A phenylalanine lies just past the end of a strand in the target, a DNA-binding transcriptional regulator of the Lrp family from Kutzneria. It marks one edge of a site formed largely by that strand and a neighboring helix.

The target's sequence is: MADSVRLDPVDLAILRELQNDARISNKELAAVVGIAPSTCLDRVARLRSAGVIVGTVLRVDATALGRPLQALLFIRVQPHRGVLEPFVKHALAQPETRAVFHLTGPDDFMVHVAATSAADLQRLVLDEFTARPEVALVHTTLIFQQWDGGPLLPPTTSG

The 68-residue minibinder starts as: GVKEYVEATLEFAREVLRRGIRNSRLSLHIPEETENGIYEVSHDIDFGSPDEEIKAVIKAIEEELAKL

A model of the two together, with the target as the first chain:
């Protein structure tokens, strides 16, 4: 099938700059990219309407917020009709939850959490996950360190 | 730091063992930074195992903590 969205070098430059500083003004973005401000507005609007730009969010330091203990919970659920949506809703309702992934591997979900302490993590895992009847297994792995990747861009064309 | 994470892991593991919860697993991967890169020392606990096996892994982690 033909690709309905094609990004040119101007689009890529805009995406790179916005991923580094989403608060950049349109005037400044246009200047950095080397285009007219009206063109820049139109390009950004198109990227947003096409679903290439899905939103912006504030990043925070979990340790600074009193949640220094981060972990990945790999969770296997028992196969029941309609179990996935209630499980995801429950996982996202927990204030410790940073992200939920539905997996193709031996575990069904990975839940990224940030807890205040070992006791808090213990309570969260045992009371909110292990105790649920649909949860067959929770595998807890603590995160010692995390690094973010740079801007996400399309692959380069290879010969 | 690493010491605090190992201590937190031990607290977690001891409580799971004390409660008798068996559908839980825990992994501790201790990174060691060297001139040639990062190596990992890994400890895994399957709380569905016999208690003596669980206690042996806890003891091994306690020995790692003592080196820190």
């Amino acid at each position: 099938m033909a690709d309905s969205v094609r990004l040119d070098p101007v689009d890529l430059a805009i995406l790179r700059e916005l991923q580094n500083d989403a608060r950049i003004s349109n005037k400044e973005l246009a200047a950095v990219v080397g285009i007219a401000p009206s063109t820049c507005l139109d390009r950004v609007a198109r990227l947003r309407s096409a679903g290439v730009i899905v939103g912006t969010v504030l990043r925070v330091d979990a340790t600074a917020l009193g949640r220094p203990l981060q972990a990945l919970l790999f969770i296997r659920v028992q196969p029941h009709r309609g179990v996935l949506e209630p499980f995801v809703k429950h996982a996202l309702a927990q204030p410790e939850t940073r992200a939920v992934f539905h997996l193709t591997g031996p575990d069904d979900f990975m839940v990224h959490v940030a807890a205040t302490s070992a006791a808090d993590l213990q309570r969260l895992v045992l009371d909110e996950f292990t105790a649920r009847p649909e949860v067959a297994l929770v595998h807890t792995t603590l995160i010692f360190q995390q690094w973010d990747g740079g801007p996400l861009l399309p692959p380069t064309t290879s010969g | 730091g690493v010491k605090e994470y190992v201590e937190a892991t031990l607290e977690f593991a001891r409580e799971v063992l004390r409660r008798g919860i068996r559908n839980s697993r825990l992994s501790l991967h201790i990174p060691e930074e060297t001139e040639n890169g990062i190596y990992e020392v890994s400890h895994d606990i399957d709380f569905g195992s016999p208690d003596e096996e669980i206690k042996a892994v806890i003891k091994a982690i306690e020995e790692e903590l003592a080196k820190l």

Every structure and effect on binding described here is a computational prediction, presumably a reasonable guess but not a measurement.

The first mutant carries H29Y in the binder's first strand. H29 has no assignable contacts, because the starting design has no reliable placement on the target. Predicted binding is essentially unchanged. The placement stays uncertain, and the starting sequence remains the working design.

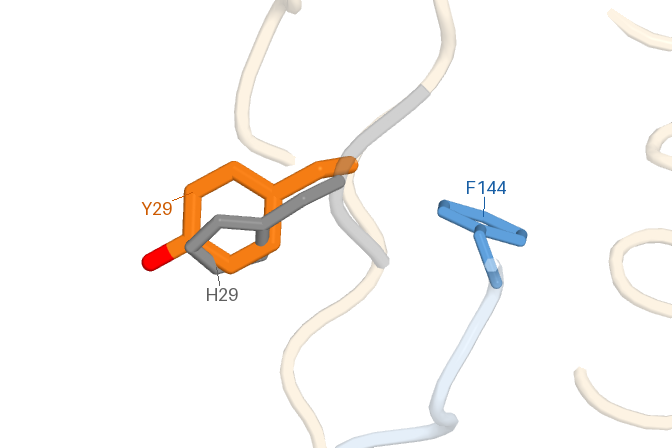
H29Y is shown near target F144, with the old side chain gray, the new one orange and target residues blue. Dashes in these pictures mark polar contacts in a single prediction; the discussion ignores those that don't recur across predictions.

E11Q removes a charge from the binder's first helix, again at a position with no known partner. The change is computed to be neutral and is set aside. An amide of similar size leaves the binder unsettled.

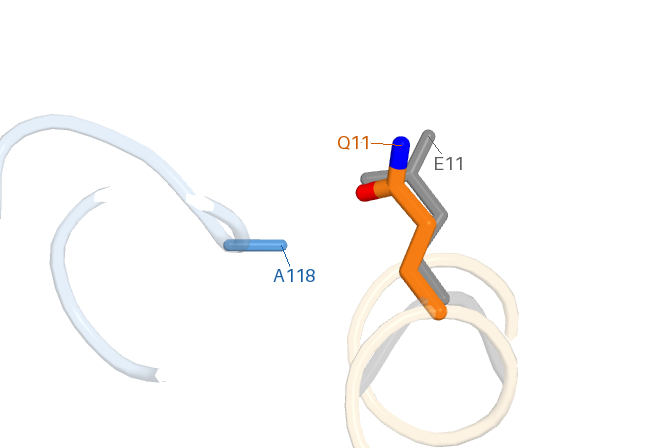
E11Q is shown with target A118.

A8G, T9V and R19K alter the same helix together, still without an interface to refer to. They make no appreciable difference to predicted binding, and none is kept. With the complex undefined, this says little about each position.

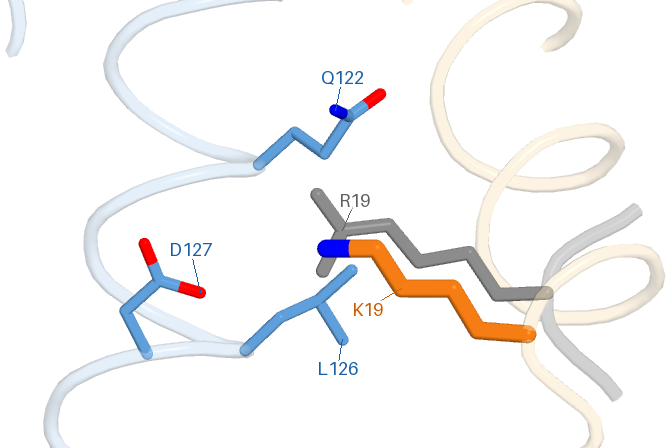
R19K is shown with target Q122, L126 and D127.

E11S puts a short hydroxyl side chain in place of the unassigned glutamate. This is predicted to improve binding, and the mutant becomes the working design. The binder now takes a definite position, with S11 hydrogen-bonded to target Q122 through both side-chain and backbone interactions. Since glutamine does not help, serine's small size or hydroxyl geometry probably matters more than the loss of charge.

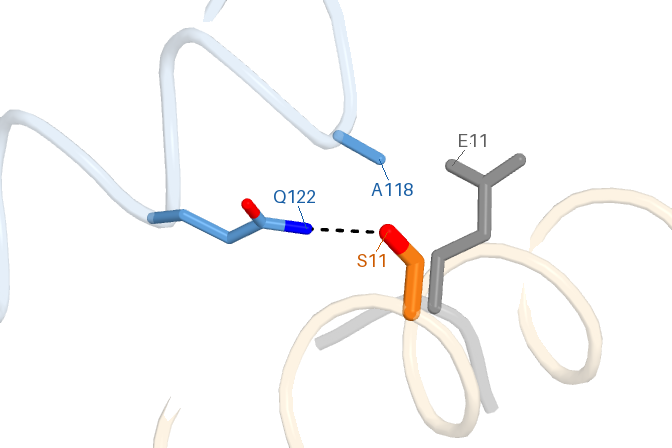
E11S is shown with target A118 and Q122.

A8I enlarges a binder helix residue that rests against target L69. The change is computed to be favorable and is carried forward. I8 still meets L69 and also reaches target A118 and L142, apparently filling nonpolar space that a methyl group leaves open.

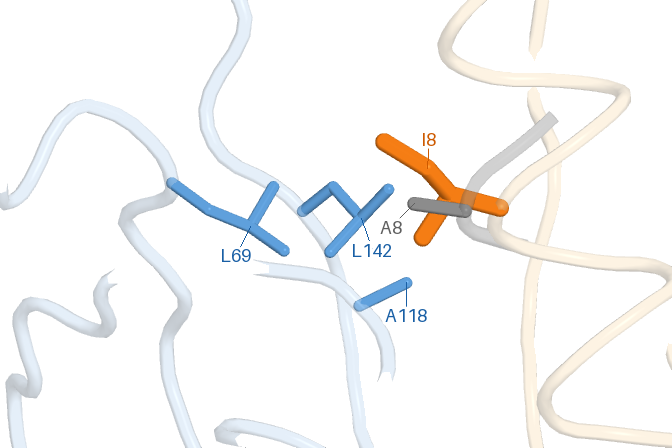
A8I is shown with target L69, A118 and L142.

The next mutant combines I8V in that nonpolar cluster, S11E at the partner of target Q122, and E32D at a strand position with no persistent contact. The combination is predicted to impair binding and is dropped. V8 keeps the same neighbors, and D32 stays out of the interface. E11 leans on target A118 and retains the backbone interaction with Q122, but lacks serine's other hydrogen bond. That loss or valine's smaller bulk could be responsible.

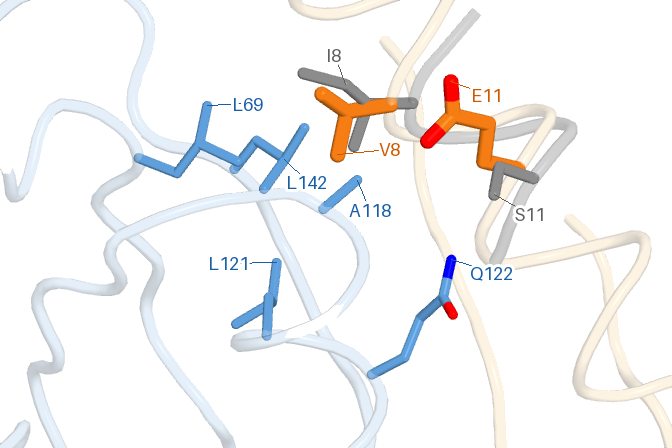
I8V and S11E are shown with target L69, A118, Q122 and L142.

S27N changes a binder strand residue that lies against target H139, hydrogen-bonds to it, and pairs backbone to backbone with target T140. It is computed to be unfavorable, so serine stays. N27 bonds to target H139 and T141, but the packing and backbone pairing disappear. A new polar contact seems a poor exchange for a close fit between the strands.

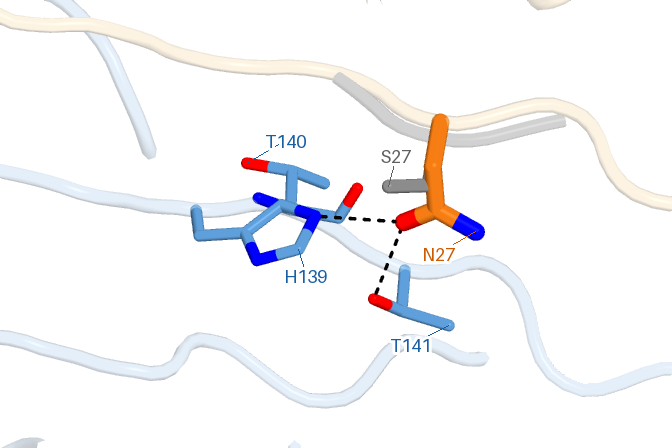
S27N is shown with target H139, T140 and T141.

Binder R19 lies across target L126 and forms a salt bridge with D127. Replacing it, in R19F, is predicted to impair binding severely, and arginine is retained. The mutant no longer has a dependable position on the target. A ring might cover the leucine but cannot pair with the aspartate, which suggests that the charge helps locate the helix.

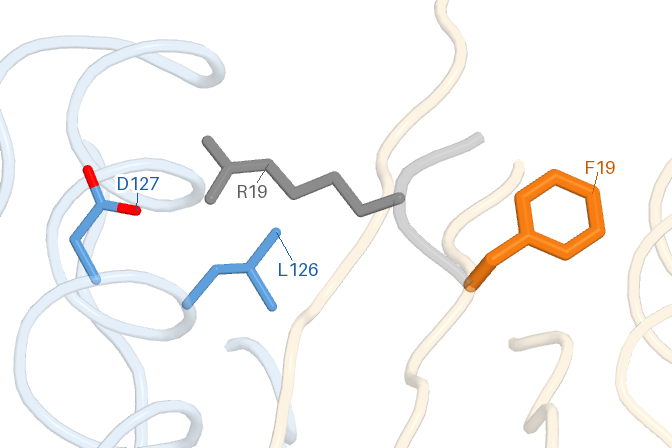
R19F is overlaid on the working design's pose, with target L126 and D127.

S27Q tries a longer amide in place of the serine that engages target H139 and T140. The computed effect is unfavorable, and the change is discarded. Q27 preserves both kinds of contact with H139, yet the backbone bond to T140 is gone. Both amides lose this bond, probably because their bulk disturbs the pairing of the strands.

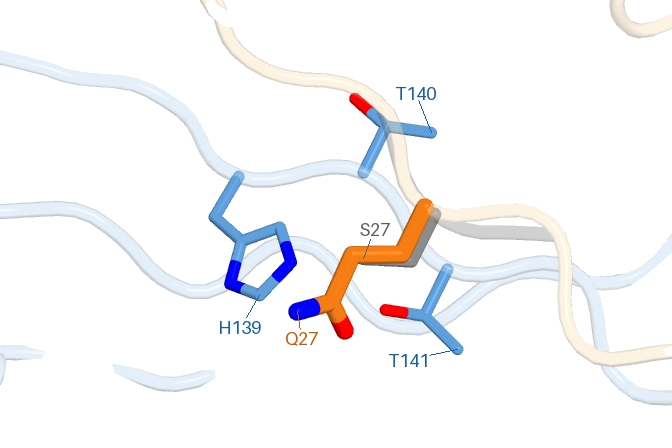
S27Q is shown with target H139, T140 and T141.

F12Q replaces a ring on the binder's helix that nestles among target L121, Q122, V125, L126 and T140. It is predicted to impair binding and is not adopted. Q12 only grazes this pocket and misses L126, while binder S11 loses a hydrogen bond to Q122. The ring likely both buries nonpolar surface and steadies its neighbor.

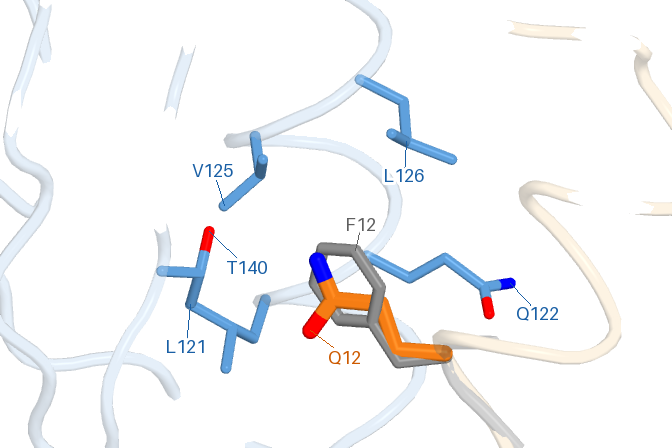
F12Q is shown with target L121, Q122, V125, L126 and T140.

At the start of the binder's first strand, S24N lengthens a residue that brushes target L137 and V138. The change is computed to be favorable and joins the working design. N24 hydrogen-bonds to target T130, while binder N23 gives up its bond to that residue's backbone. The amide's extra reach may provide a better link to the target helix.

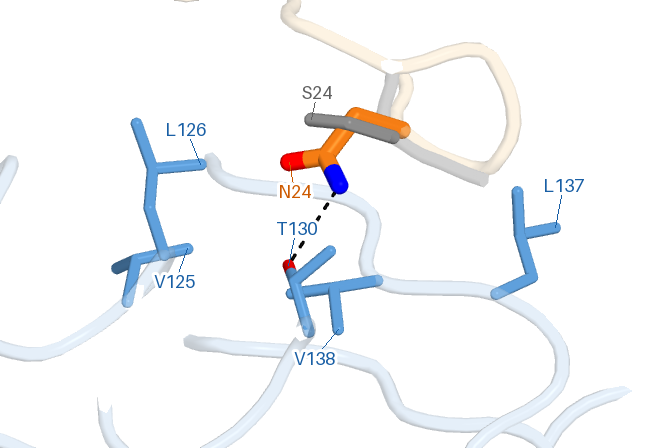
S24N is shown with target T130, L137 and V138.

G1R adds a charged side chain at the binder's amino terminus, which has no lasting target contact. Predicted binding stays about level, and glycine remains. R1 skims target P68 and F144, and binder Y5 gains contact with target I143. These peripheral additions apparently contribute little.

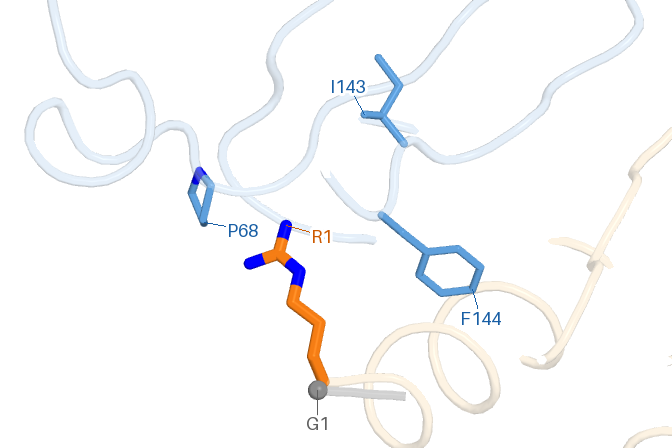
G1R is shown with target P68, I143 and F144.

F12W enlarges the ring seated among target L121, Q122, V125, L126 and T140. This is computed to be strongly unfavorable, and phenylalanine is kept. W12 holds most of those contacts but loses L126, and binder S11 again loses a hydrogen bond to Q122. Taken with F12Q, this points to a pocket that selects for shape as well as nonpolar character.

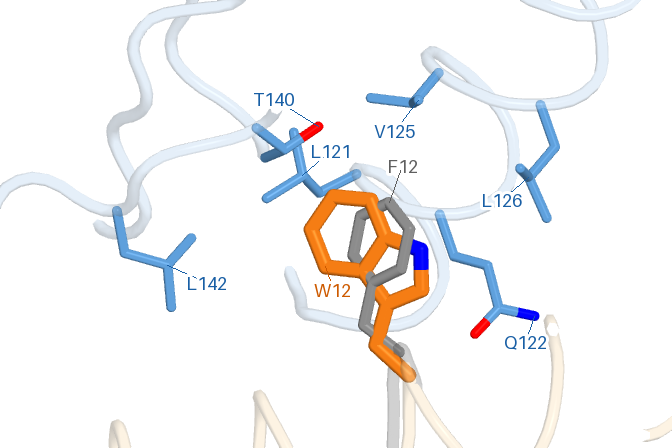
F12W is shown with target L121, Q122, V125, L126 and T140.

R19K, now made alone, preserves the positive charge of the residue spanning target L126 and D127. It is predicted to impair binding, leaving the working design as it is. K19 makes only glancing contact with L126 and forms no salt bridge. Charge alone seems insufficient without arginine's reach and broad guanidinium group. The earlier mutant containing R19K presumably had no settled interface to lose.

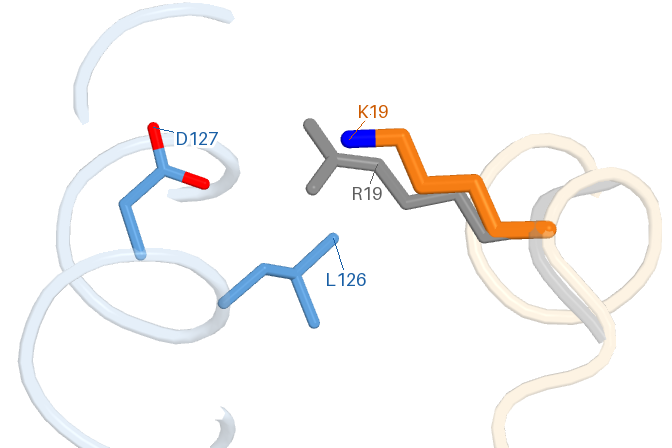
R19K is shown with target L126 and D127.

E15R, S27Q and P31K come together. In the working design, E15 rests on target Q122, S27 engages target H139 and T140, and P31 lightly meets target F144. The set is predicted to impair binding greatly and is rejected. The binder cannot be placed reliably, so no new contacts can be read. S27Q is unfavorable alone, and the larger loss suggests a further cost from one or both added positive charges.

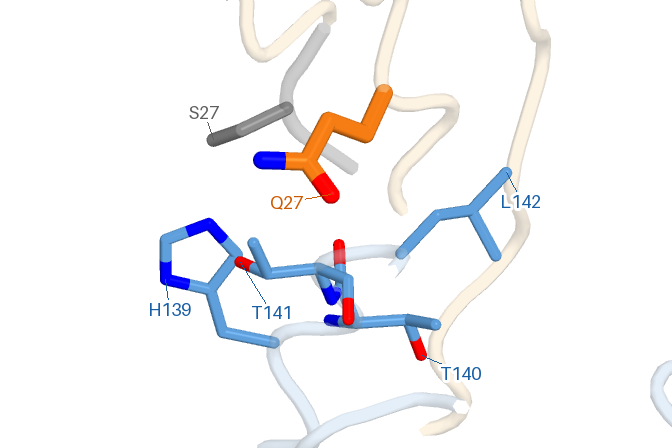
S27Q is overlaid on the working design's pose, with target H139, T140, T141 and L142.

R14Q neutralizes a binder helix residue that has no regular partner on the target. It is computed to make little difference and is not retained. Q14 likewise stays clear of the interface.

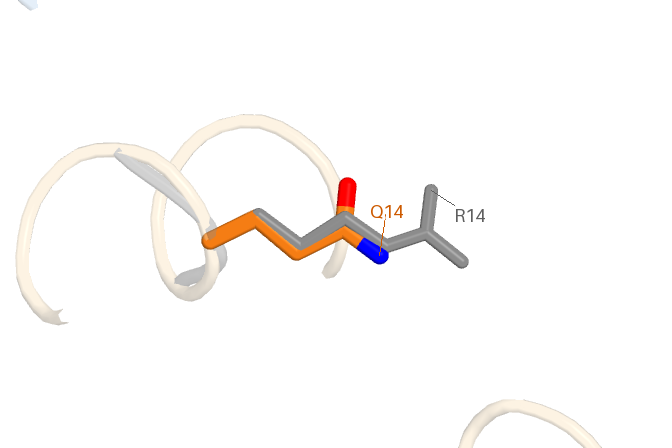
R14Q is shown with no target residue close enough to draw.

Another mutant joins R14Q with T9F and P31I. Binder R14 has no stable contact, while T9 and P31 have only faint ones with target L142 and F144, respectively. Together the changes are predicted to improve binding, and all three are kept. None of the new side chains touches the target consistently, but binder V2 and I30 now settle against F144. The effect may be indirect, through a shift in the binder's helix and strand. R14Q is neutral alone, and the shares of T9F and P31I cannot be separated.

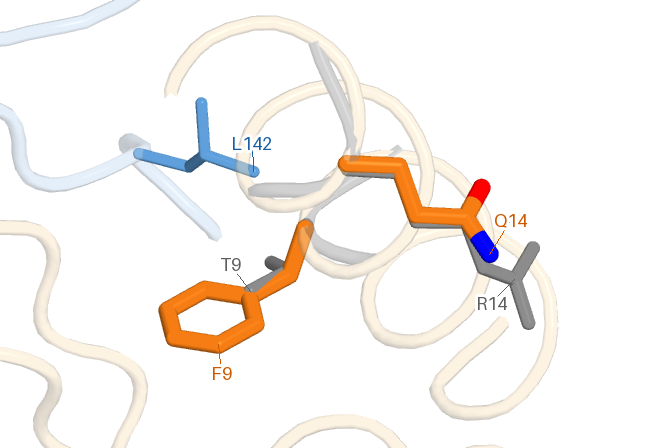
T9F and R14Q are shown with target L142.

This mutant is the best design overall and is predicted to bind far better than the start. It carries A8I, T9F, E11S, R14Q, S24N and P31I, and its sequence is: GVKEYVEIFLSFAQEVLRRGIRNNRLSLHIIEETENGIYEVSHDIDFGSPDEEIKAVIKAIEEELAKL

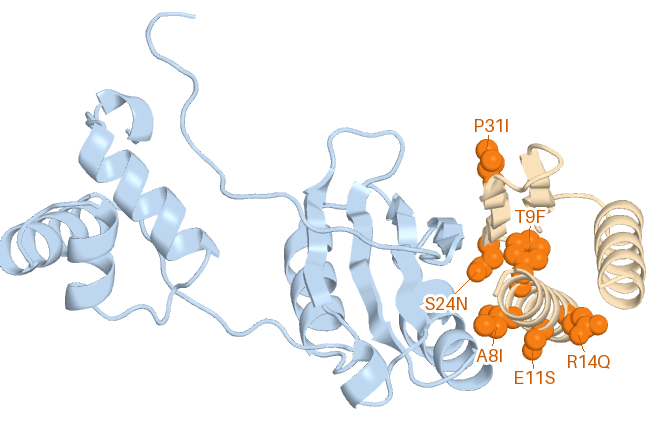
The final complex is shown with the target pale blue, the binder pale orange and the side chains that differ from the start as orange spheres.

For this target, the predictions favor a binder that lays a helix against the target's helix and pairs a strand with target V138 and T140. On the binder's helix, they favor isoleucine at position 8 for target L69, A118 and L142, a small hydrogen-bonding serine at 11 for Q122, phenylalanine at 12 for the central pocket, and arginine at 19 for L126 and D127. On its strand, they favor asparagine at 24 to reach target T130 and serine at 27 to preserve backbone pairing. Binder V2, Y5 and I30 supply nonpolar cover for target F144. The changes to avoid, by the same predictions, are a polar or oversized residue at 12, lysine or phenylalanine at 19, and amides at 27 that make side-chain bonds at the expense of the backbone.